# Antibody Fv variants against an AlpA family phage regulatory protein

Target, a bacterial AlpA family phage regulatory protein: MAQRKPSFPEFGFVRLPQILACIPICESAWWEGCRTGRYPKPVKLGPRTTAWRVEDIRELIERLGNGEANVR

Starting Fv (each chain numbered sequentially, with H: marking heavy, L: light and no prefix the target): VH: QVQLVQSGAEVKKPGASVKVSCKASGYTFGKYDMNWVRQAPRQGLEWMGMIIPMDGWTRYAQKFKDRVTMTRDTSTSTVYMELSSLRSEDTAVYYCARMIDDEDDDEPSGYWGQGTLVTVSS VL: DIVMTQTPLSLSVTPGQPASISCRSSESLVDDKDDQDLYWYLHKPGQPPQLLIYLASNRFSGVPDRFSGSGSGTDFTLKISRVEAEDVGVYYCMQALELPLTFGGGTKVEIK

A model of the two together, with the target as the first chain:
Amino acid sequence: MAQRKPSFPEFGFVRLPQILACIPICESAWWEGCRTGRYPKPVKLGPRTTAWRVEDIRELIERLGNGEANVR
Amino acid sequence: QVQLVQSGAEVKKPGASVKVSCKASGYTFGKYDMNWVRQAPRQGLEWMGMIIPMDGWTRYAQKFKDRVTMTRDTSTSTVYMELSSLRSEDTAVYYCARMIDDEDDDEPSGYWGQGTLVTVSS
Amino acid sequence: DIVMTQTPLSLSVTPGQPASISCRSSESLVDDKDDQDLYWYLHKPGQPPQLLIYLASNRFSGVPDRFSGSGSGTDFTLKISRVEAEDVGVYYCMQALELPLTFGGGTKVEIK
Repeated sequence: MAQRKPSFPEFGFVRLPQILACIPICESAWWEGCRTGRYPKPVKLGPRTTAWRVEDIRELIERLGNGEANVR
Repeated sequence: QVQLVQSGAEVKKPGASVKVSCKASGYTFGKYDMNWVRQAPRQGLEWMGMIIPMDGWTRYAQKFKDRVTMTRDTSTSTVYMELSSLRSEDTAVYYCARMIDDEDDDEPSGYWGQGTLVTVSS
Repeated sequence: DIVMTQTPLSLSVTPGQPASISCRSSESLVDDKDDQDLYWYLHKPGQPPQLLIYLASNRFSGVPDRFSGSGSGTDFTLKISRVEAEDVGVYYCMQALELPLTFGGGTKVEIK
């Protein structure tokens, strides 16, 4: 069975690959945006597991789609 | 190239506090957690805690929870570890370290500061 | 907390001979991506610890190919195919599956 693109869960957390599938920018640009406050800051679910709250990413996508924010 | 440069050796009396700094360069400071690990004489490595420089969130080992505070200054790419109520058994070399990568990263971590000797004696 | 147990506590090795260090964890170190969250460090006198092996079997950049890691689940091994004078120090395994990060007790390697 072919892999489908990741979908966002109803609530909870998403990982960086899921975010970049929906917000097509390079990883370094994403991290710079997190540092400057342009993008939501991550949470740590474990020593090697960094994630974002789904609500924060959905809010960001909505703002980007309305022209109320830039990826840069 | 990644560098972690720590502050110099300290001699303290019991009951005092020590604050060790660790200046990071050569990478995106906020992307990677910073860990603190110590080694007392003739003992093994002991994890003390970590800080996420992006927002200052911390997690401490239970042994140190009431005595350790980790902070950072993003403008200088520097993290700090302060240990209070020092005892003689706190005599150790203290390291800052970028020890592990996120599971979504391909790049391994393995960068350590040079270590800071803290000697606690009366 | 995940307990990490290393054996032996020390090794005295003739230069050029192999060495083998065992590390056992109290819980499986397999993560959700099927990686083994096990790391090997060498701590030489007067230097900070240095990473040798990450995710059980991958050599870190600049580490000679005489070092190899293997194992899965709860049982892991570091092998040095031909011990050299510069390999003297204390070797530690460490788990990174969950916080707190925990180290094995260390294995001191000496040249005899």

All structures and changes in binding described here are computed predictions, not laboratory measurements.

1. H:E103, in CDR-H3, forms a salt bridge with target R15 and rests against R48, with which it shares a backbone hydrogen bond. Does H:E103K weaken or strengthen the predicted association with the target? Result: It strengthens it, and this design becomes the parent. H:K103 keeps the R48 contacts and adds a hydrogen bond to T49, while H:M54 now touches P42. The new bond may be what outweighs the loss of the R15 salt bridges from both this position and H:D102.

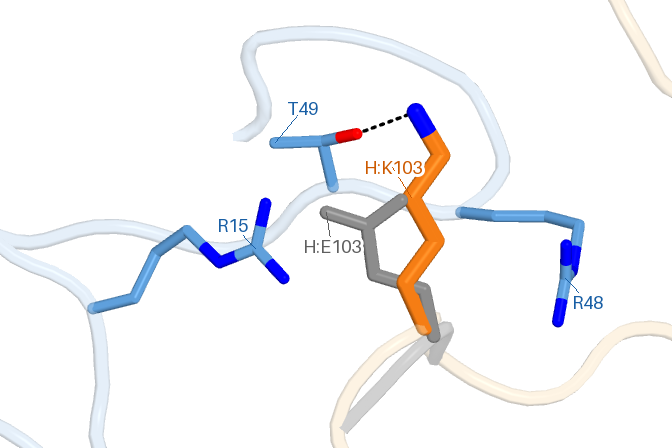
H:E103K beside target R15, R48 and T49, with the old side chain in gray, the new one in orange and target residues in blue. Only one of the repeated predictions is pictured each time, with dashes for its possible hydrogen bonds; a bond that most other predictions lack is treated as absent in the text.

2. H:K103 lies against R48 and hydrogen-bonds to its backbone and to T49. Is H:K103P a gain or a loss for binding? Result: A predicted loss, so the parent stays. The design cannot be placed reliably on the target, leaving its contacts unknown. Proline has no backbone NH and restricts loop shape, so it may disrupt the pairing with R48 as well as giving up the T49 bond.

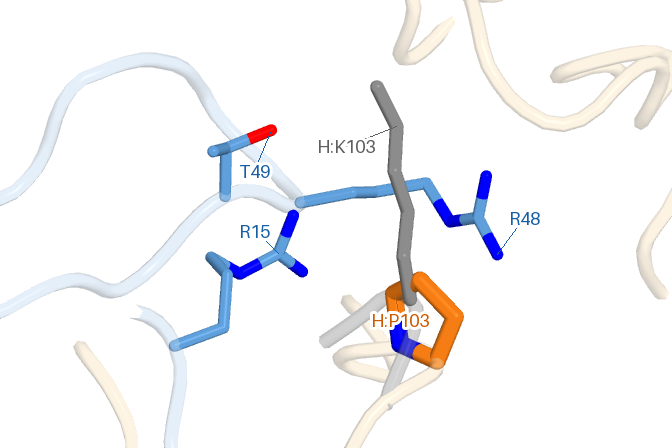
H:K103P with target R15, R48 and T49.

3. H:D33, in CDR-H1, sits against target K44 and forms a salt bridge with it. Is H:D33L likely to make the binder stickier toward the target? Result: No, it is predicted to be far less sticky, and the edit is dropped. No dependable model of the complex emerges. Leucine is similar in size to aspartate but nonpolar, so a plausible cause is that K44 loses its charged partner.

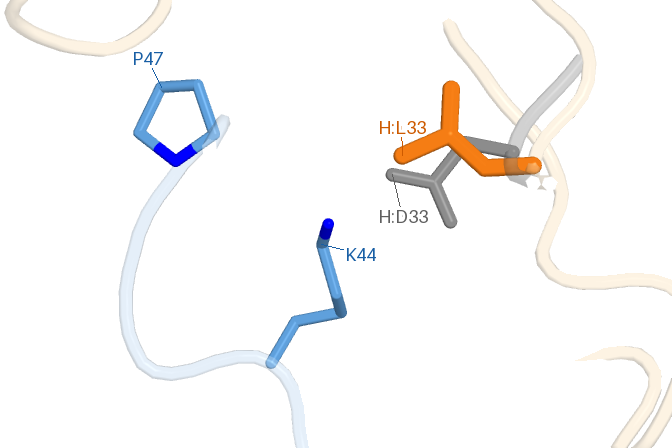
H:D33L laid onto the parent's pose, with target K44 and P47.

4. In CDR-H3, H:D101 hydrogen-bonds to R48 through its backbone, while H:K103 contacts R48 and T49. Is the interaction likely to be reinforced by H:D101S together with H:K103D? Result: No, it is predicted to stay about as it is, and the parent is kept. H:S101 preserves the backbone bond. H:D103 still holds R48 but trades the T49 bond for a salt bridge with R15. Nearby, H:D102 gains a salt bridge with K44 and touches R48 and T49, whereas L:Y39 loses its hydrogen bond to R48. These shifts may cancel, though this design alone cannot separate the edits.

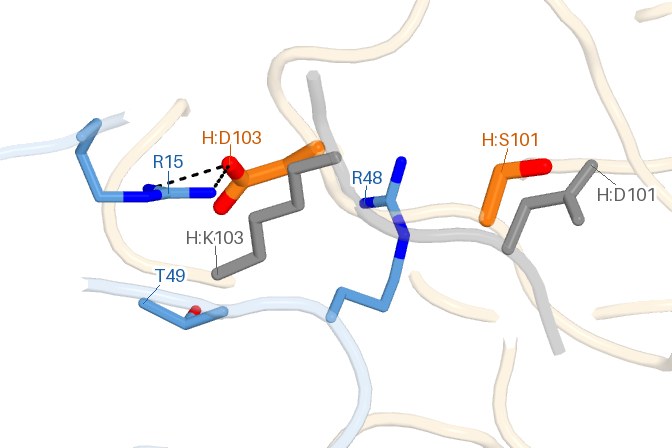
H:D101S and H:K103D with target R15, R48 and T49.

5. H:D102, in CDR-H3, nestles against T50 on a target strand, hydrogen-bonding to both its backbone and its side chain. If H:D102H were made, would binding suffer? Result: Yes, predicted binding suffers badly, and the parent stands. The modelled placement is too uncertain to give new contacts. A compact carboxylate can accept hydrogen bonds from a backbone NH and a hydroxyl at once, an arrangement the bulkier histidine ring probably cannot reproduce.

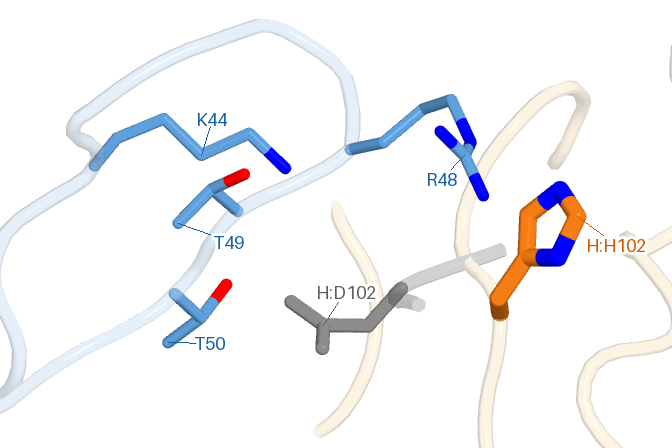
H:D102H with target K44, R48, T49 and T50.

6. The parent still has H:K103 touching R48 and bonded to T49. Is H:K103D, made alone, an upgrade? Result: No, a predicted downgrade, and it is not kept. The R48 contacts persist, H:D103 and H:D102 both form salt bridges with R15, and L:D35 forms one with R48. The T49 bond disappears, however, and the added charge pairs apparently do not repay it. Comparison with design 4 suggests that H:D101S offsets the cost there, perhaps by letting H:D102 settle differently.

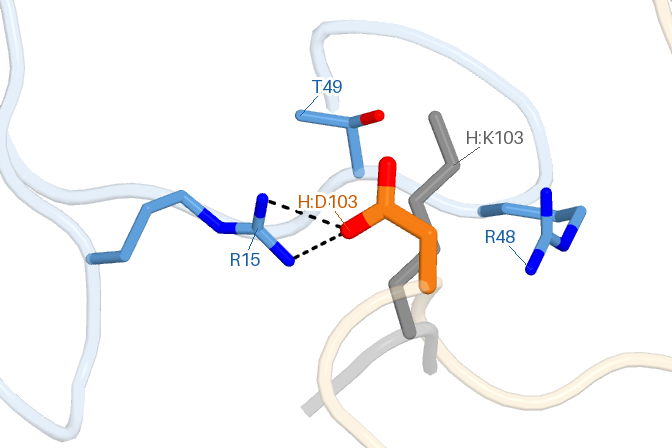
H:K103D with target R15, R48 and T49.

7. H:D104, in CDR-H3, lies against R15 and P17 and forms a salt bridge with R15. Does H:D104Y weaken or strengthen the association? Result: It weakens the predicted association, so aspartate stays. H:Y104 touches the same residues but cannot form the salt bridge. H:D102 picks up a bridge to R15 without rescuing the design, which suggests that the charge is useful at H:104 in particular.

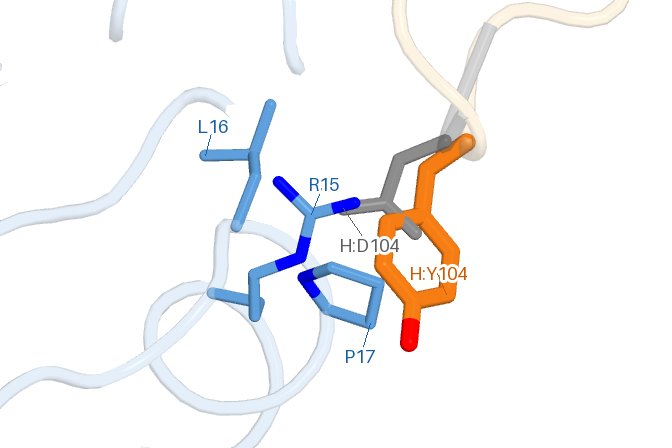
H:D104Y with target R15, L16 and P17.

8. L:L99, in CDR-L3, touches only P47, in a target loop. Would you call L:L99W a gain or a loss for binding? Result: A large predicted gain, and this design is the new parent. L:W99 extends along K44, L45 and G46 while still touching P47, although H:I100 loses contact with R48. The broad indole probably suits this stretch because glycine leaves the strand's backbone open to a flat ring, and the adjacent proline offers nonpolar surface.

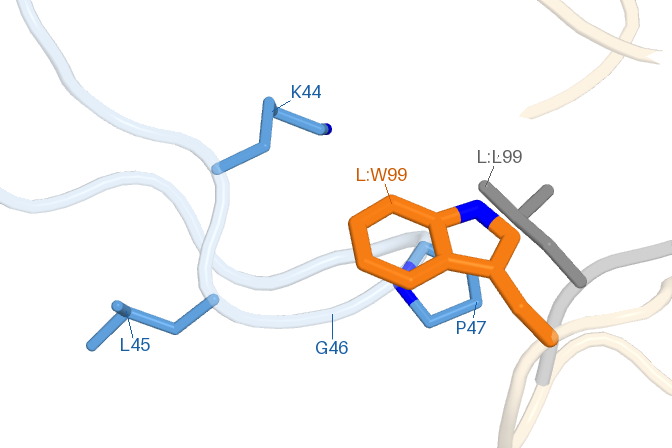
L:L99W with target K44, L45, G46 and P47.

9. In this parent, H:K103 contacts R48 and T49 but also sits near the positive charge of R15. Is H:K103W likely to make the binder stickier? Result: No, it is predicted to be less sticky, and lysine is retained. H:W103 lies against R15 and R48 and keeps the backbone bond, but has no bond to T49. Elsewhere, salt bridges are both gained and lost. As with glutamate and aspartate, the missing T49 bond is a plausible cost.

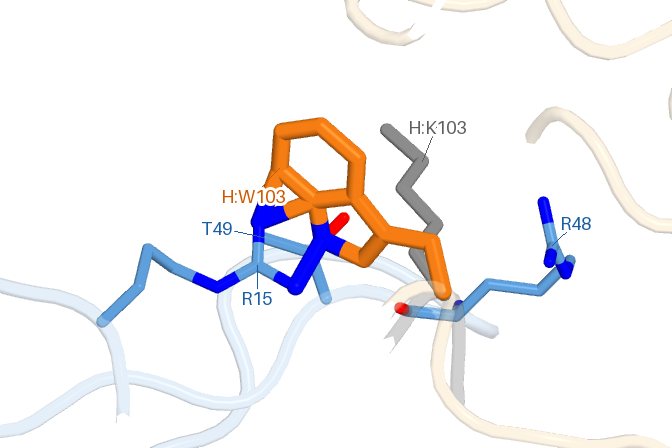
H:K103W with target R15, R48 and T49.

10. H:D101 meets the target only through its backbone hydrogen bond to R48. Is the interaction likely to be reinforced by H:D101N? Result: No, the computed interaction is left much as it is, and the parent stays. H:N101 makes the same bond, and the other contacts hold. Serine also preserves this bond in design 4, so the backbone seems to matter more here than the charge.

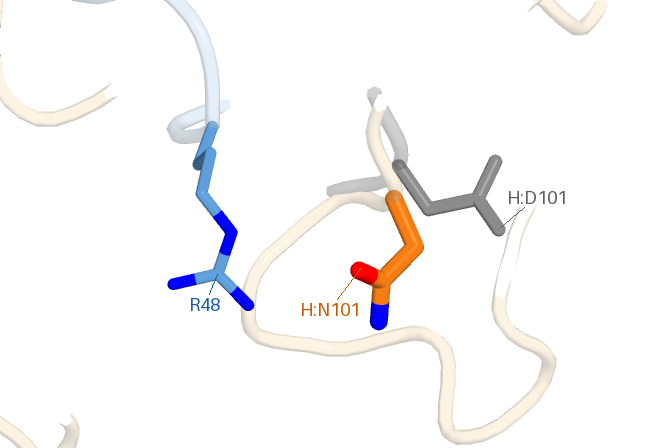
H:D101N with target R48.

11. H:K31, in CDR-H1, rests on W31 in a target helix, while L:K33, in CDR-L1, sits near the similarly charged R15. If H:K31R and L:K33D were made together, would binding suffer? Result: No, predicted binding improves, and both edits pass into the parent. H:R31 still rests on W31, and L:D33 forms a salt bridge with R15 as L:D32 loses one. H:D102 gains a bridge to K44, while H:D106 comes near the like charge of E27. Turning repulsion into attraction at R15 is a reasonable explanation, but neither edit is tested alone, so the credit belongs to the pair.

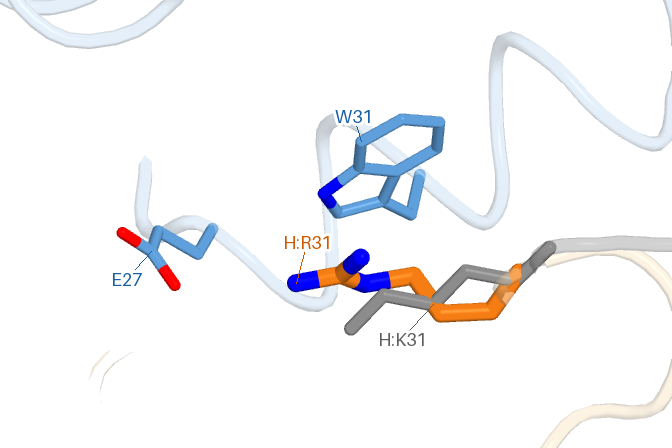
H:K31R with target E27 and W31.

12. H:G30, in CDR-H1, makes no consistent contact with the target. Is H:G30T an upgrade? Result: Yes, a predicted upgrade, and this design becomes the parent. H:T30 leans against R35, in a target helix. Its short, branched side chain probably supplies contact that glycine cannot, and it may also steady the loop.

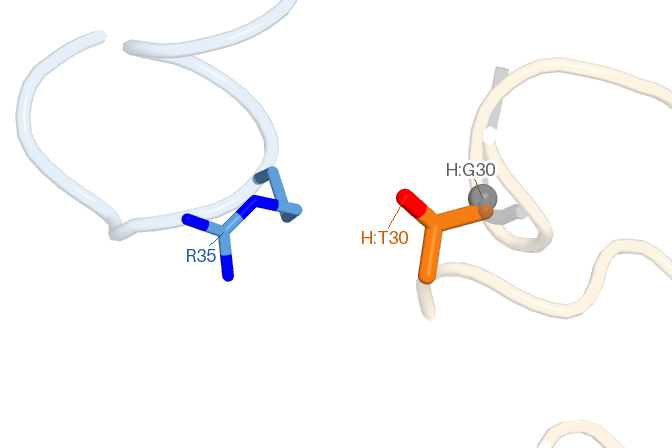
H:G30T with target R35.

13. L:D33 pairs with R15, and L:W99 covers K44 through P47. Do L:D33K and L:W99L, which restore the starting residues, together weaken or strengthen the association? Result: They greatly weaken the predicted association, and neither is kept. L:L99 reaches only P47, and L:K33 again puts a positive charge near R15. L:D32 regains its R15 bridge, while H:D102 loses its K44 bridge. Design 8 suggests that losing tryptophan is a substantial part of the cost, but the share due to L:D33K remains unknown.

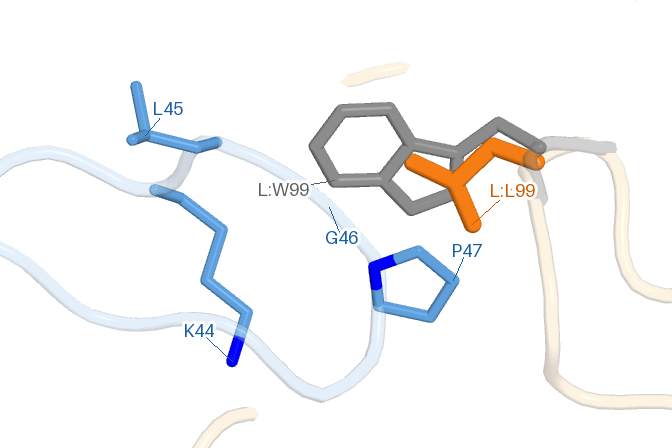
L:W99L with target K44, L45, G46 and P47.

14. L:E98, in CDR-L3, only grazes P47. Is L:E98L a gain or a loss for binding? Result: Seemingly neither; the prediction is a wash, and the parent is unchanged. L:L98 remains at the fringe of P47, while H:D55 gains a contact with K41. The position probably lies too far out for a nonpolar side chain to bury useful surface.

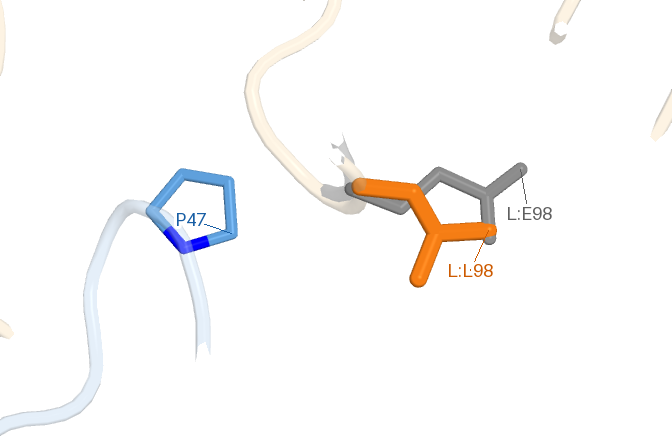
L:E98L with target P47.

15. L:D37, in CDR-L1, lies against R48 and forms a salt bridge with it. Is L:D37A likely to make the binder stickier? Result: No, predicted binding is about unchanged, and the parent is kept. L:A37 has no lasting contact with the target, and H:D102 gains a hydrogen bond to the T49 backbone. The lost bridge may be dispensable because R48 still has other partners, including L:D31 and L:Y39.

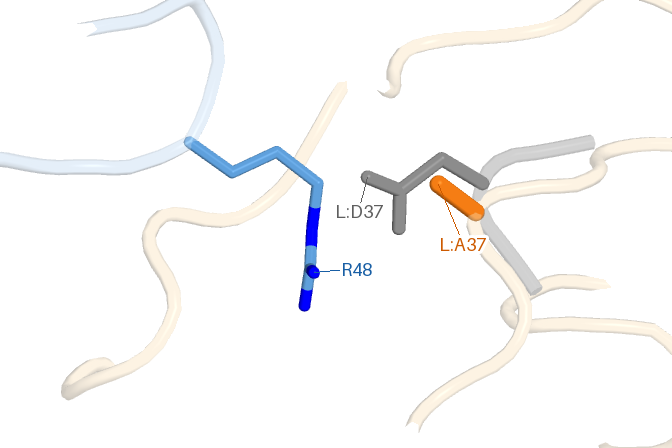
L:D37A with target R48.

16. H:D104 still touches P17 and forms a salt bridge with R15, which now also pairs with L:D33. Is the interaction likely to be reinforced by H:D104Y in this setting? Result: No, it is predicted to be undermined, and the edit is dropped. H:Y104 touches both residues and hydrogen-bonds to R15, while H:K103 loses its contact with R15. As in design 7, the lost salt bridge is the likely cost, and a neutral hydrogen bond seems not to replace it.

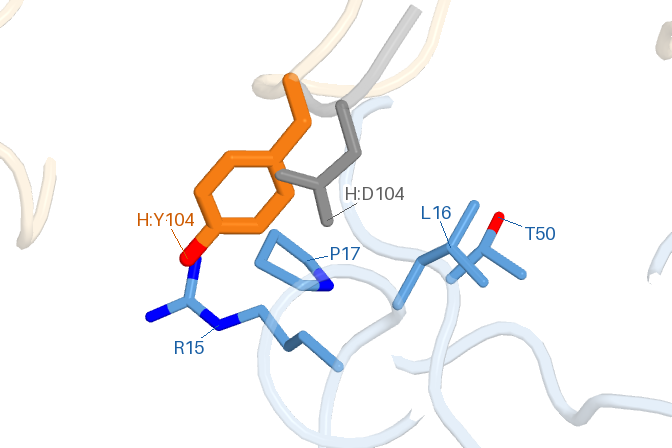
H:D104Y with target R15, L16, P17 and T50.

The best design overall is design 12, which carries H:G30T, H:K31R, H:E103K, L:K33D and L:L99W. It is predicted to bind far better than the starting Fv, and its interface is modelled with confidence.

Its sequence: VH: QVQLVQSGAEVKKPGASVKVSCKASGYTFTRYDMNWVRQAPRQGLEWMGMIIPMDGWTRYAQKFKDRVTMTRDTSTSTVYMELSSLRSEDTAVYYCARMIDDKDDDEPSGYWGQGTLVTVSS VL: DIVMTQTPLSLSVTPGQPASISCRSSESLVDDDDDQDLYWYLHKPGQPPQLLIYLASNRFSGVPDRFSGSGSGTDFTLKISRVEAEDVGVYYCMQALEWPLTFGGGTKVEIK

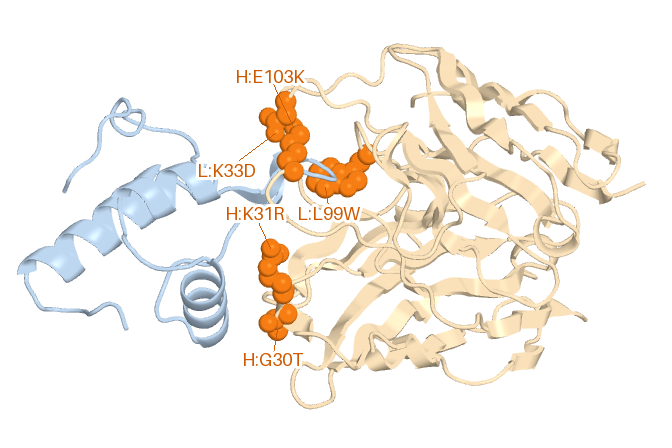
The whole final complex, with the target in pale blue, the binder in pale orange and side chains that differ from the start as orange spheres.

Against this target, the predictions favor well-placed acidic side chains: H:D33 facing K44, H:D102 bonding to T50, and H:D104 facing R15. They also favor a broad aromatic ring at L:99 across K44 to P47, and threonine over glycine at H:30 beside R35. L:D33 near R15 and H:R31 on W31 are supported as a pair. Although the site is rich in positive charge, more acid is not always preferred: H:103 does best as lysine, which reaches T49 while its backbone pairs with R48.

The predictions tolerate asparagine at H:101, leucine at L:98 and alanine at L:37 without rewarding them. They argue against leucine at H:33 or L:99, histidine at H:102, tyrosine at H:104, and simply exchanging H:K103 for proline, tryptophan or an acidic residue.